# Tuning a nanobody against a DUF1858 protein

The starting design was a 121-residue nanobody, modelled against a DUF1858 domain-containing protein from Bacillota, possibly one domain of a longer chain.

Target sequence: MMKIIQLNNSLYDICQKHPEVISIMSELGFTHINKPGLLQTAGKVMTIEKGCKMRGIPFDMVAKTFEQHGFTLMED

Starting nanobody: QVQLQESGGGLVQPGGSLRLSCAASGRTSDSDDYSWFRQAPGKEREFVATAFGDDGDTFYADSVQGRFTVSRDNAKNTVYLQMNSLKPEDTAVYYCAILNEDDSGEYHLYWGQGTQVTVSS

Co-folded model of the target and the binder:
Amino acid sequence: MMKIIQLNNSLYDICQKHPEVISIMSELGFTHINKPGLLQTAGKVMTIEKGCKMRGIPFDMVAKTFEQHGFTLMED
Amino acid sequence: QVQLQESGGGLVQPGGSLRLSCAASGRTSDSDDYSWFRQAPGKEREFVATAFGDDGDTFYADSVQGRFTVSRDNAKNTVYLQMNSLKPEDTAVYYCAILNEDDSGEYHLYWGQGTQVTVSS
């Protein structure tokens, strides 16, 4: 079964639908997400790309990791 | 546990600058994250900026990126918001918030009472 992430959604919205994204972002090196209150603050406007860019994580690595966890990433 | 007191708000002309302060008291840590939010009359509170505690990262809402700078002074338990090139749409009550980890490892979000910023056209 395919799991879809809309990349223009905030981390808050994505993690509400797919809670496992929290651990994936942490695996990638965005460890701020491990604090429960991150999603209620910066996570309301932060996207996956913005969070990874802040930590210097190449987006190609991000996309590969999400695909390995069964996600399809969609841009709109 | 943690109390926040904002200060530095006021009336300023468009294009002007203000520096807000948020002093924290109680049990805090250098690893705590500080955020600024703002709320204009009749609107929902919106995120402005975060100063992360662990690694010194900062993050900004698109509407303030390049104009506002968040910084922190851990020795004083104080976070600042330097607001430059102010616009009338920046008019709001500005709130400081801290994401604080207690001795049990539980996280709590504490809020200040707010400080009014008015940018008159």
């Amino acid at each position: 079964m395919m799991k879809i992430i809309q990349l223009n959604n905030s981390l808050y919205d994505i993690c509400q639908k797919h809670p496992e994204v929290i651990s994936i972002m942490s695996e990638l090196g965005f460890t701020h997400i491990n604090k429960p209150g991150l999603l209620q603050t910066a996570g309301k406007v932060m996207t996956i790309e913005k969070g990874c860019k802040m930590r210097g994580i190449p987006f190609d690595m991000v996309a590969k990791t999400f695909e390995q966890h069964g996600f399809t990433l969609m841009e709109d | 546990q943690v109390q926040l007191q904002e200060s530095g708000g006021g009336l300023v002309q468009p294009g002007g600058s203000l520096r807000l302060s948020c002093a924290a008291s109680g049990r805090t840590s250098d690893s705590d994250d500080y955020s600024w939010f703002r709320q204009a009359p009749g609107k929902e509170r919106e995120f402005v900026a975060t100063a992360f505690g662990d690694d010194g990262d900062t993050f900004y809402a698109d509407s303030v990126q390049g104009r506002f700078t968040v910084s922190r002074d851990n020795a004083k338990n104080t976070v600042y918001l330097q607001m430059n090139s102010l616009k009338p749409e920046d008019t709001a009550v500005y709130y400081c918030a801290i994401l604080n980890e207690d001795d049990s490892g539980e996280y709590h979000l504490y809020w200040g009472q707010g400080t009014q910023v008015t940018v008159s056209s």

Numbering runs sequentially along each chain, without an antibody scheme. The binder's CDR2 and nearby framework lay across a largely helical target surface, where binder Phe37, Phe47, Phe52 and Phe59 made nonpolar contacts. Binder aspartates paired with target Lys35, Lys50 and Arg55, while CDR3 rested by the target loop from Lys35 to Gly37.

All structures and binding outcomes here were computed, and none was checked by experiment.

## CDR3 and the base of CDR2

Trial 1 changed threonine 50 to serine, leucine 99 to proline and tyrosine 107 to glutamate. Thr50 had grazed target Ala42, Leu99 had packed on target Lys35 and Gly37, and Tyr107 on target Lys35 and Pro36. Versus the starting design, the variant was predicted to bind better, and it became the running best.

Pro99 now lay against target Pro36 and Gly37, while Glu107 touched Pro36 and hydrogen-bonded to the Gly37 backbone. Ser50 remained marginal, and binder Ser35 gained contact with target Thr41. Proline's rigidity may have steadied CDR3, though no mutation could be credited alone.

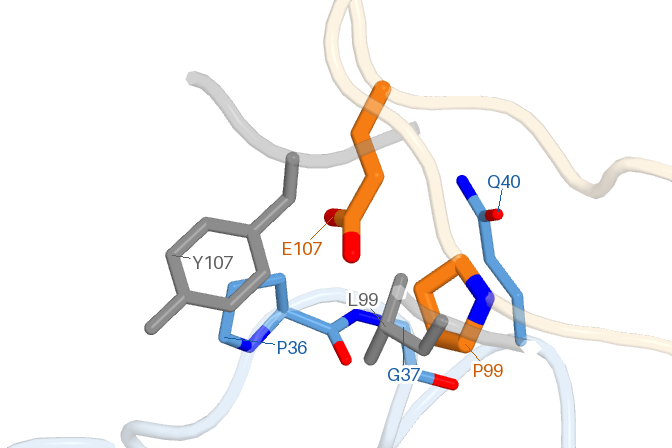
Tyrosine 107 to glutamate and leucine 99 to proline near target Pro36, Gly37 and Gln40, with the old binder overlaid on the new pose (old side chains gray, new orange, target blue). Each close-up shows one of several predicted models, with close polar atoms joined by dashes; the text counts only contacts that most of the models share.

## CDR2 and its neighbours

Trial 2 changed phenylalanine 52 to tyrosine, aspartate 54 to histidine and phenylalanine 59 to isoleucine. Phe52 had contacted target His32, Leu38 and Met54, Asp54 had salt-bridged target Lys35, and Phe59 had covered target Ala42, Val45, Met46 and Lys50. Scoring suggested far poorer binding. No reliable pose emerged, so the cause was uncertain, but both rings and a charge pair had been altered together.

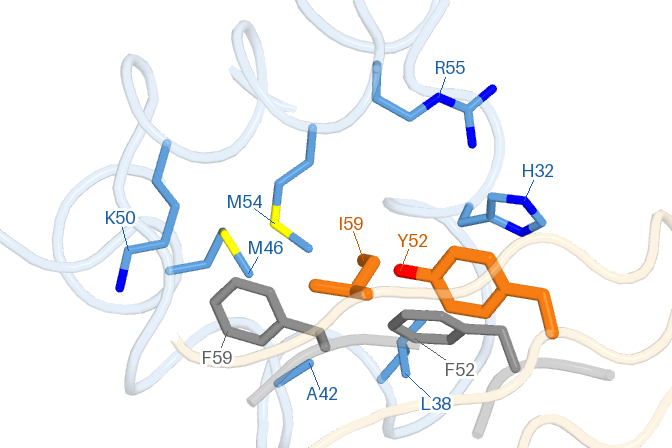
Phenylalanine 52 to tyrosine and phenylalanine 59 to isoleucine, with target His32, Leu38, Met46 and Met54.

Trial 3 changed aspartate 57 to valine, phenylalanine 59 to valine and proline 99 to lysine. Asp57 had hydrogen-bonded to target His32 and paired with target Arg55, while Phe59 and Pro99 had the contacts above. Against the running best, this was predicted to be a far poorer binder. Its placement was unresolved, but valine could not have supplied either of Asp57's polar bonds.

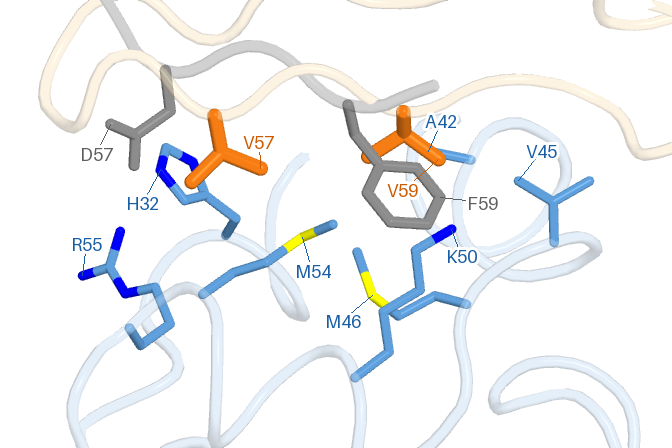
Phenylalanine 59 and aspartate 57 each to valine, with target His32, Val45, Met46 and Arg55.

Trial 4 changed serine 31 to tyrosine, aspartate 55 to glutamine and aspartate 57 to leucine. Ser31 had made a backbone hydrogen bond with target Lys35, and both aspartates had paired with target Arg55. The model's verdict was probably a much worse binder, with no dependable pose. Removing both negative charges beside the arginine was a plausible cause.

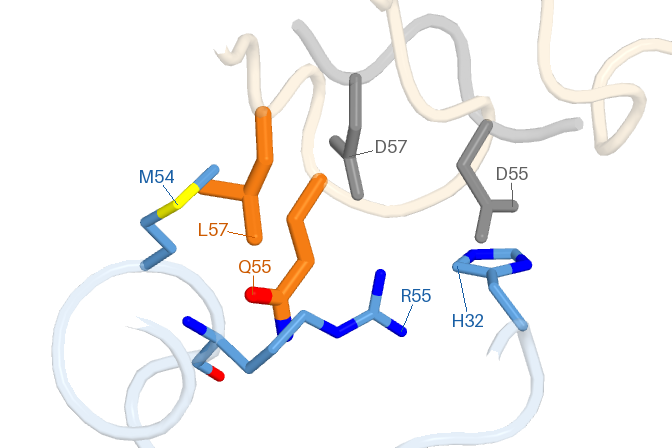
Aspartate 57 to leucine and aspartate 55 to glutamine, with target His32, Met54 and Arg55.

Trial 5 changed serine 31 to leucine, aspartate 54 to valine and aspartate 55 to asparagine. The first two had engaged target Lys35, and the third target Arg55. Versus the running best, predicted binding was far worse. Leu31, Val54 and Asn55 only brushed target Lys35, His32 and Arg55, respectively. Binder Phe59 also lost target Ala42, and Glu107 lost its hydrogen bond, suggesting that losing polar anchors had loosened the wider interface.

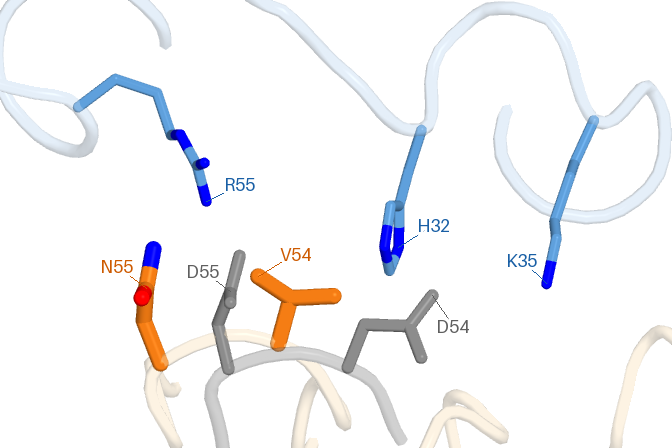
Aspartate 55 to asparagine and aspartate 54 to valine, with target His32, Lys35 and Arg55.

Trial 6 changed serine 35 to glycine, aspartate 57 to valine and proline 99 to arginine. These had touched target Thr41, the His32 and Arg55 pair, and Pro36 and Gly37, respectively. Scoring pointed to much poorer binding, and the binder could not be confidently placed. As in trial 3, Asp57 was gone and a long cation stood at 99, possibly unwelcome near target Lys35.

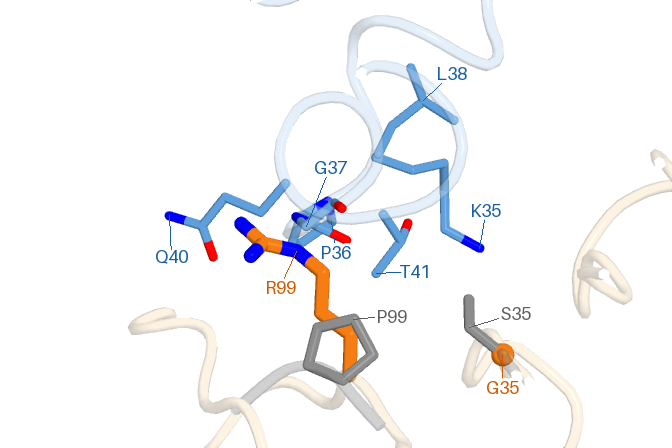
Proline 99 to arginine and serine 35 to glycine, overlaid on the earlier pose near target Pro36, Gly37 and Thr41.

## CDR1 and the aromatic contacts

Trial 7 changed serine 31 to glutamate, phenylalanine 52 to asparagine and phenylalanine 59 to valine. Ser31 had bonded to target Lys35, and the rings had covered the target patch including Leu38, Val45 and Met54. Against the running best, the prediction was a poorer binder. Glu31 kept the backbone bond, but Asn52 hardly reached the target, and Val59 retained only target Ala42 and Met46. The smaller side chains probably left the patch underfilled.

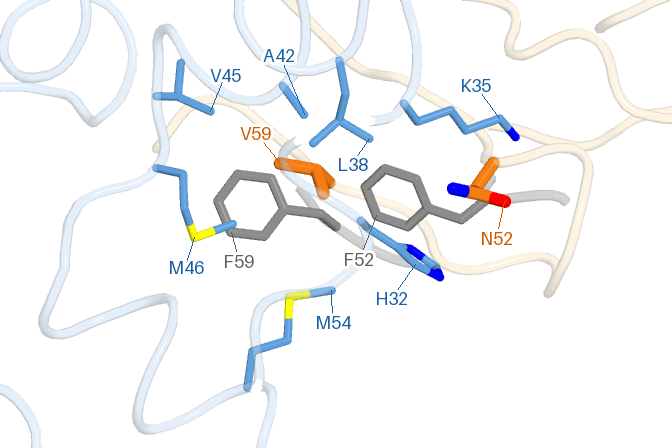
Phenylalanine 59 to valine and phenylalanine 52 to asparagine, with target Leu38, Ala42, Met46 and Met54.

Trial 8 changed serine 31 to tryptophan, phenylalanine 52 to threonine and glutamate 107 to tyrosine. Their target partners had been Lys35, the patch around Leu38, and Pro36 and Gly37, respectively. By prediction, this was probably a far worse binder. Trp31 kept the backbone bond and Tyr107 touched target Pro36, but the Gly37 bond disappeared and Thr52 only skimmed target Leu38. Binder Phe59 lost target Val45 and Lys50, hinting that the rings supported each other. A new hydrogen bond from binder Asp54 to target His32 evidently did not compensate.

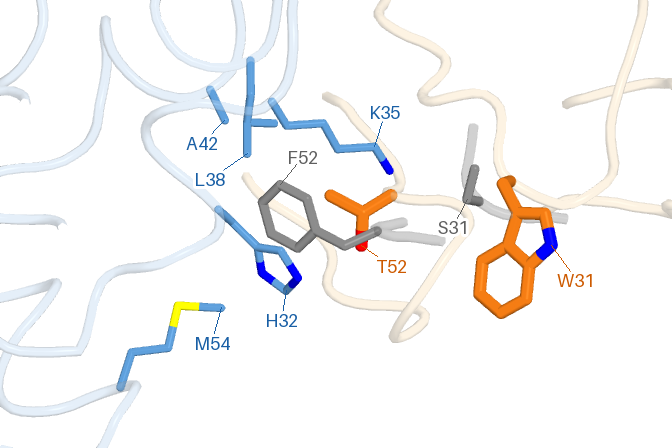
Phenylalanine 52 to threonine and serine 31 to tryptophan, with target His32, Lys35 and Leu38.

Trial 9 changed serine 31 to threonine, aspartate 33 to threonine and aspartate 55 to glutamate. Ser31 had hydrogen-bonded to target Lys35, Asp33 had salt-bridged it, and Asp55 had paired with target Arg55. Versus the running best, the variant was expected to bind worse. Glu55 preserved its salt bridge and binder Ser35 gained a hydrogen bond to target Thr41, but both threonines made only glancing contact with Lys35. That loosened grip seemed the likeliest cause.

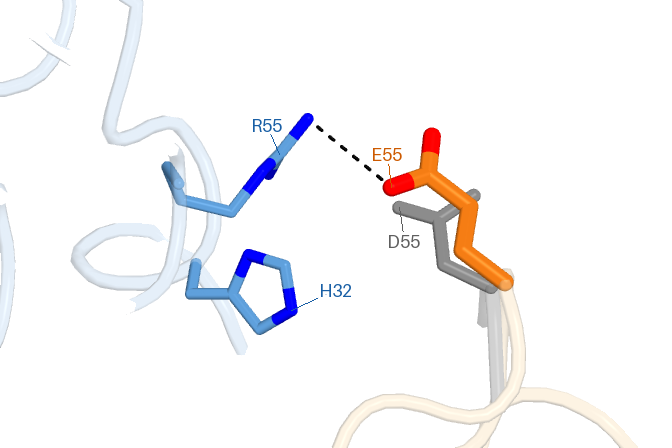
Aspartate 55 to glutamate, with target His32 and Arg55.

Trial 10 changed aspartate 33 to phenylalanine, phenylalanine 52 to histidine and proline 99 to valine. Asp33 had paired with target Lys35, Phe52 had sat against target His32, Leu38 and Met54, and Pro99 against target Pro36 and Gly37. Scoring suggested far poorer binding, without a trustworthy pose. Losing a charge pair while putting a more polar ring beside Leu38 may have contributed.

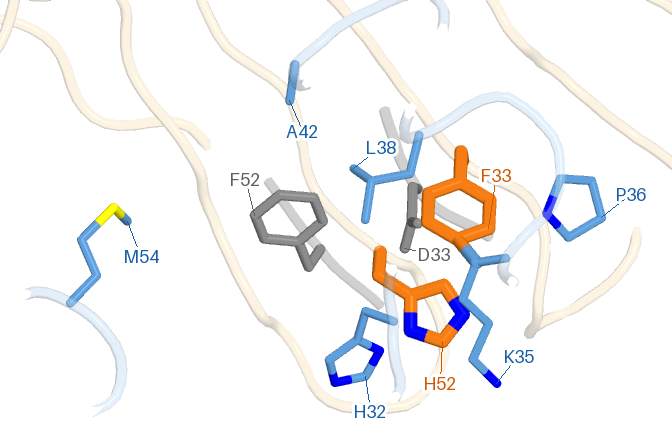
Aspartate 33 to phenylalanine and phenylalanine 52 to histidine, with target His32, Lys35 and Leu38.

## Around target Thr41 and Arg55

Trial 11 changed serine 50 to arginine, aspartate 55 to glutamate and threonine 58 to asparagine. Ser50 had grazed target Thr41 and Ala42, Asp55 had paired with target Arg55, and Thr58 had brushed target Met54. Against the running best, this was predicted to be a much poorer binder, with no settled pose. Since Glu55 had kept its salt bridge in trial 9, crowding by Arg50 was a stronger suspect.

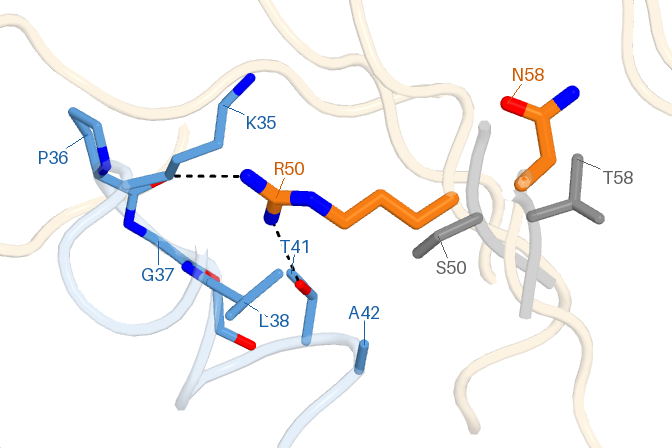
Serine 50 to arginine and threonine 58 to asparagine, with target Leu38, Thr41 and Ala42.

Trial 12 changed serine 31 to asparagine, phenylalanine 59 to tryptophan and leucine 109 to proline. These had contacted target Lys35, the patch around Val45, and Thr41, respectively. The computed outcome was probably a far worse binder. No convincing pose was available to explain it, but tryptophan may have been too bulky, or proline may have distorted CDR3.

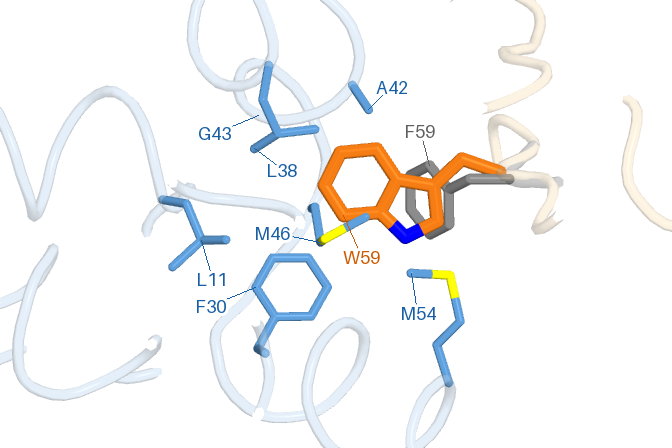
Phenylalanine 59 to tryptophan, overlaid on the earlier pose near target Leu38, Ala42, Met46 and Met54.

Trial 13 changed serine 50 back to threonine, aspartate 55 to histidine and glutamate 107 to valine. Ser50 had skimmed target Thr41 and Ala42, Asp55 had salt-bridged target Arg55, and Glu107 had engaged target Pro36 and Gly37. Versus the running best, predicted binding was better, and all three mutations were carried forward.

His55 both packed against Arg55 and hydrogen-bonded to it, Val107 kept the Pro36 contact, and Thr50 stayed marginal. Binder Asp57 kept its polar bonds and now packed against target His32, Met54 and Arg55, while Phe59 also reached Met54. Closer packing may have outweighed the lost salt bridge and Gly37 bond, though the individual contributions remained unknown.

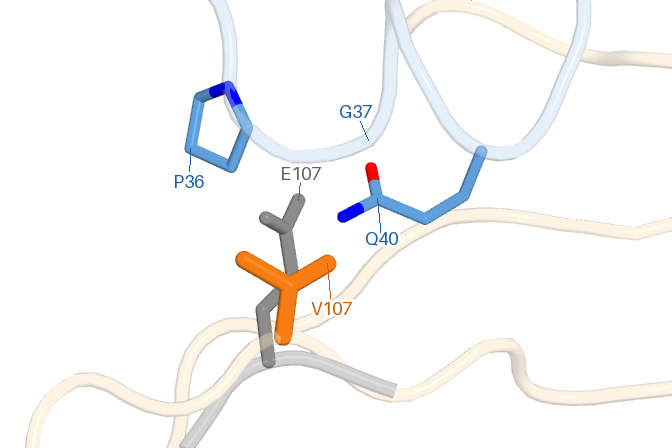
Glutamate 107 to valine, with target Pro36, Gly37 and Gln40.

## The Leu38 patch and its polar rim

Trial 14 changed serine 35 to glycine, phenylalanine 52 to leucine and proline 99 to arginine. Their target partners had been Thr41, the patch around Leu38, and Pro36 and Gly37, respectively. Scoring indicated far poorer binding than the new running best, and the pose was uncertain. Gly35 and Arg99 recurred from trial 6, so leucine's lack of a flat ring could not be blamed alone.

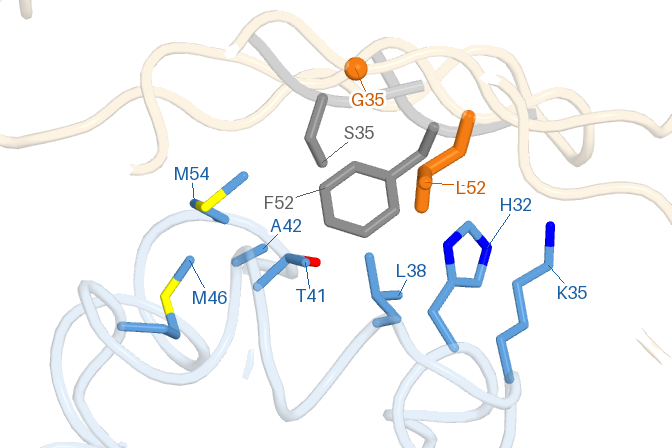
Phenylalanine 52 to leucine and serine 35 to glycine, with target His32, Leu38, Thr41 and Met54.

Trial 15 changed serine 31 to glutamate, aspartate 33 to glutamate and phenylalanine 59 to tryptophan. The first two had held target Lys35, while Phe59 had spanned target Ala42, Val45, Met46, Lys50 and Met54. Against the running best, the prediction was a far poorer binder that could not be reliably placed. Glu31 had kept its bond in trial 7, which pointed toward the extra bulk of Trp59 or length of Glu33.

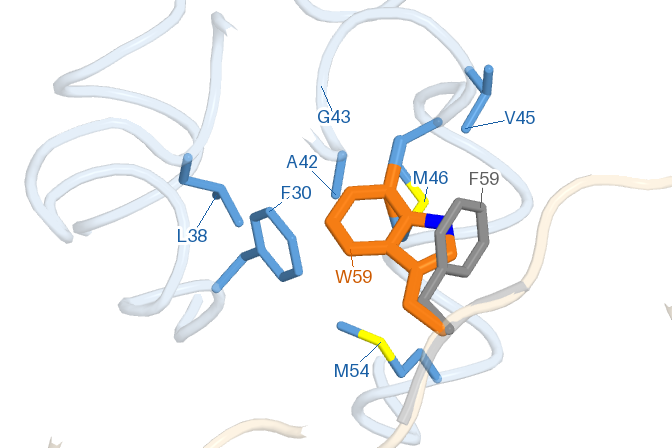
Phenylalanine 59 to tryptophan, with target Ala42, Val45, Met46 and Met54.

Trial 16 changed aspartate 54 to valine, aspartate 57 to methionine and valine 107 to leucine. Asp54 had paired with target Lys35, Asp57 had engaged target His32, Met54 and Arg55, and Val107 had touched target Pro36. The modelled result was probably a much worse binder, lacking a credible pose. Nonpolar replacements likely deprived the target's positive rim of partners.

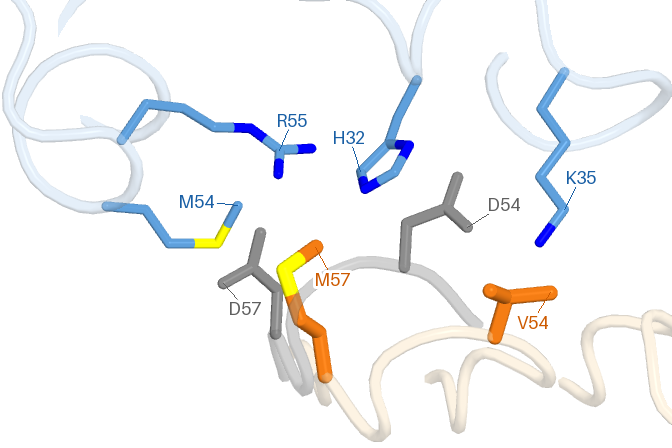
Aspartate 57 to methionine and aspartate 54 to valine, with target His32, Lys35, Met54 and Arg55.

Trial 17 changed serine 31 to glycine, serine 35 to tyrosine and phenylalanine 52 to isoleucine. These had contacted target Lys35, Thr41 and the Leu38 patch, respectively. Versus the running best, binding was predicted to be far worse, with no clear pose. Tyrosine may have crowded Thr41, while branched isoleucine may have fitted the ring's site poorly.

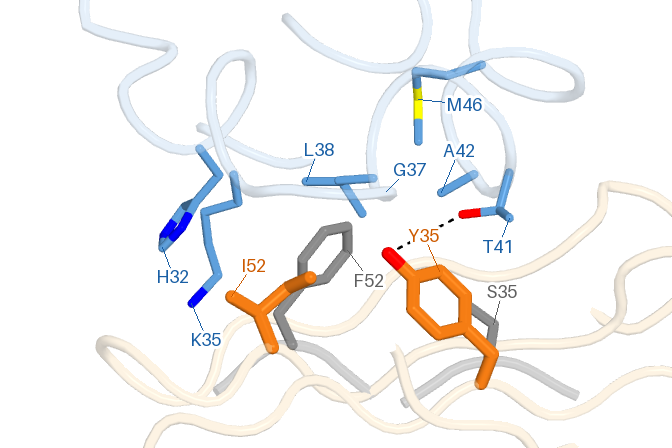
Phenylalanine 52 to isoleucine and serine 35 to tyrosine, with target His32, Leu38 and Thr41.

## What the predictions favored

The overall best came from trial 13. It had a confidently modelled interface and was predicted to bind far better than the start. Its net mutations were aspartate 55 to histidine, leucine 99 to proline and tyrosine 107 to valine.

Final nanobody: QVQLQESGGGLVQPGGSLRLSCAASGRTSDSDDYSWFRQAPGKEREFVATAFGDHGDTFYADSVQGRFTVSRDNAKNTVYLQMNSLKPEDTAVYYCAIPNEDDSGEVHLYWGQGTQVTVSS

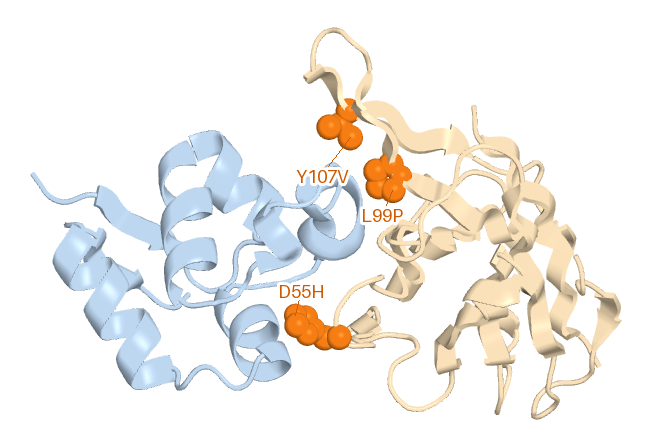
The whole final complex, with the target pale blue, the binder pale orange and side chains differing from the start as orange spheres.

The predictions favored phenylalanine at binder positions 52 and 59, covering target Leu38, Ala42, Val45, Met46 and Met54. Binder Phe37, Phe47 and Leu109 packed around target Thr41. At the rim, the favored arrangement had binder Ser31, Asp33 and Asp54 holding target Lys35, Asp57 engaging target His32 and Arg55, and Asp62 pairing with target Lys50. Binder position 55 could trade its charge for a histidine that packed and hydrogen-bonded. Against target Pro36, compact Pro99 and Val107 were favored, alongside binder Glu101.

The predictions argued against replacing either central phenylalanine, stripping the charge from binder positions 33, 54 or 57, putting bulk at 35 or 50, or placing a long cation at 99. Because every trial combined mutations, these were patterns across variants, with no single substitution tested alone.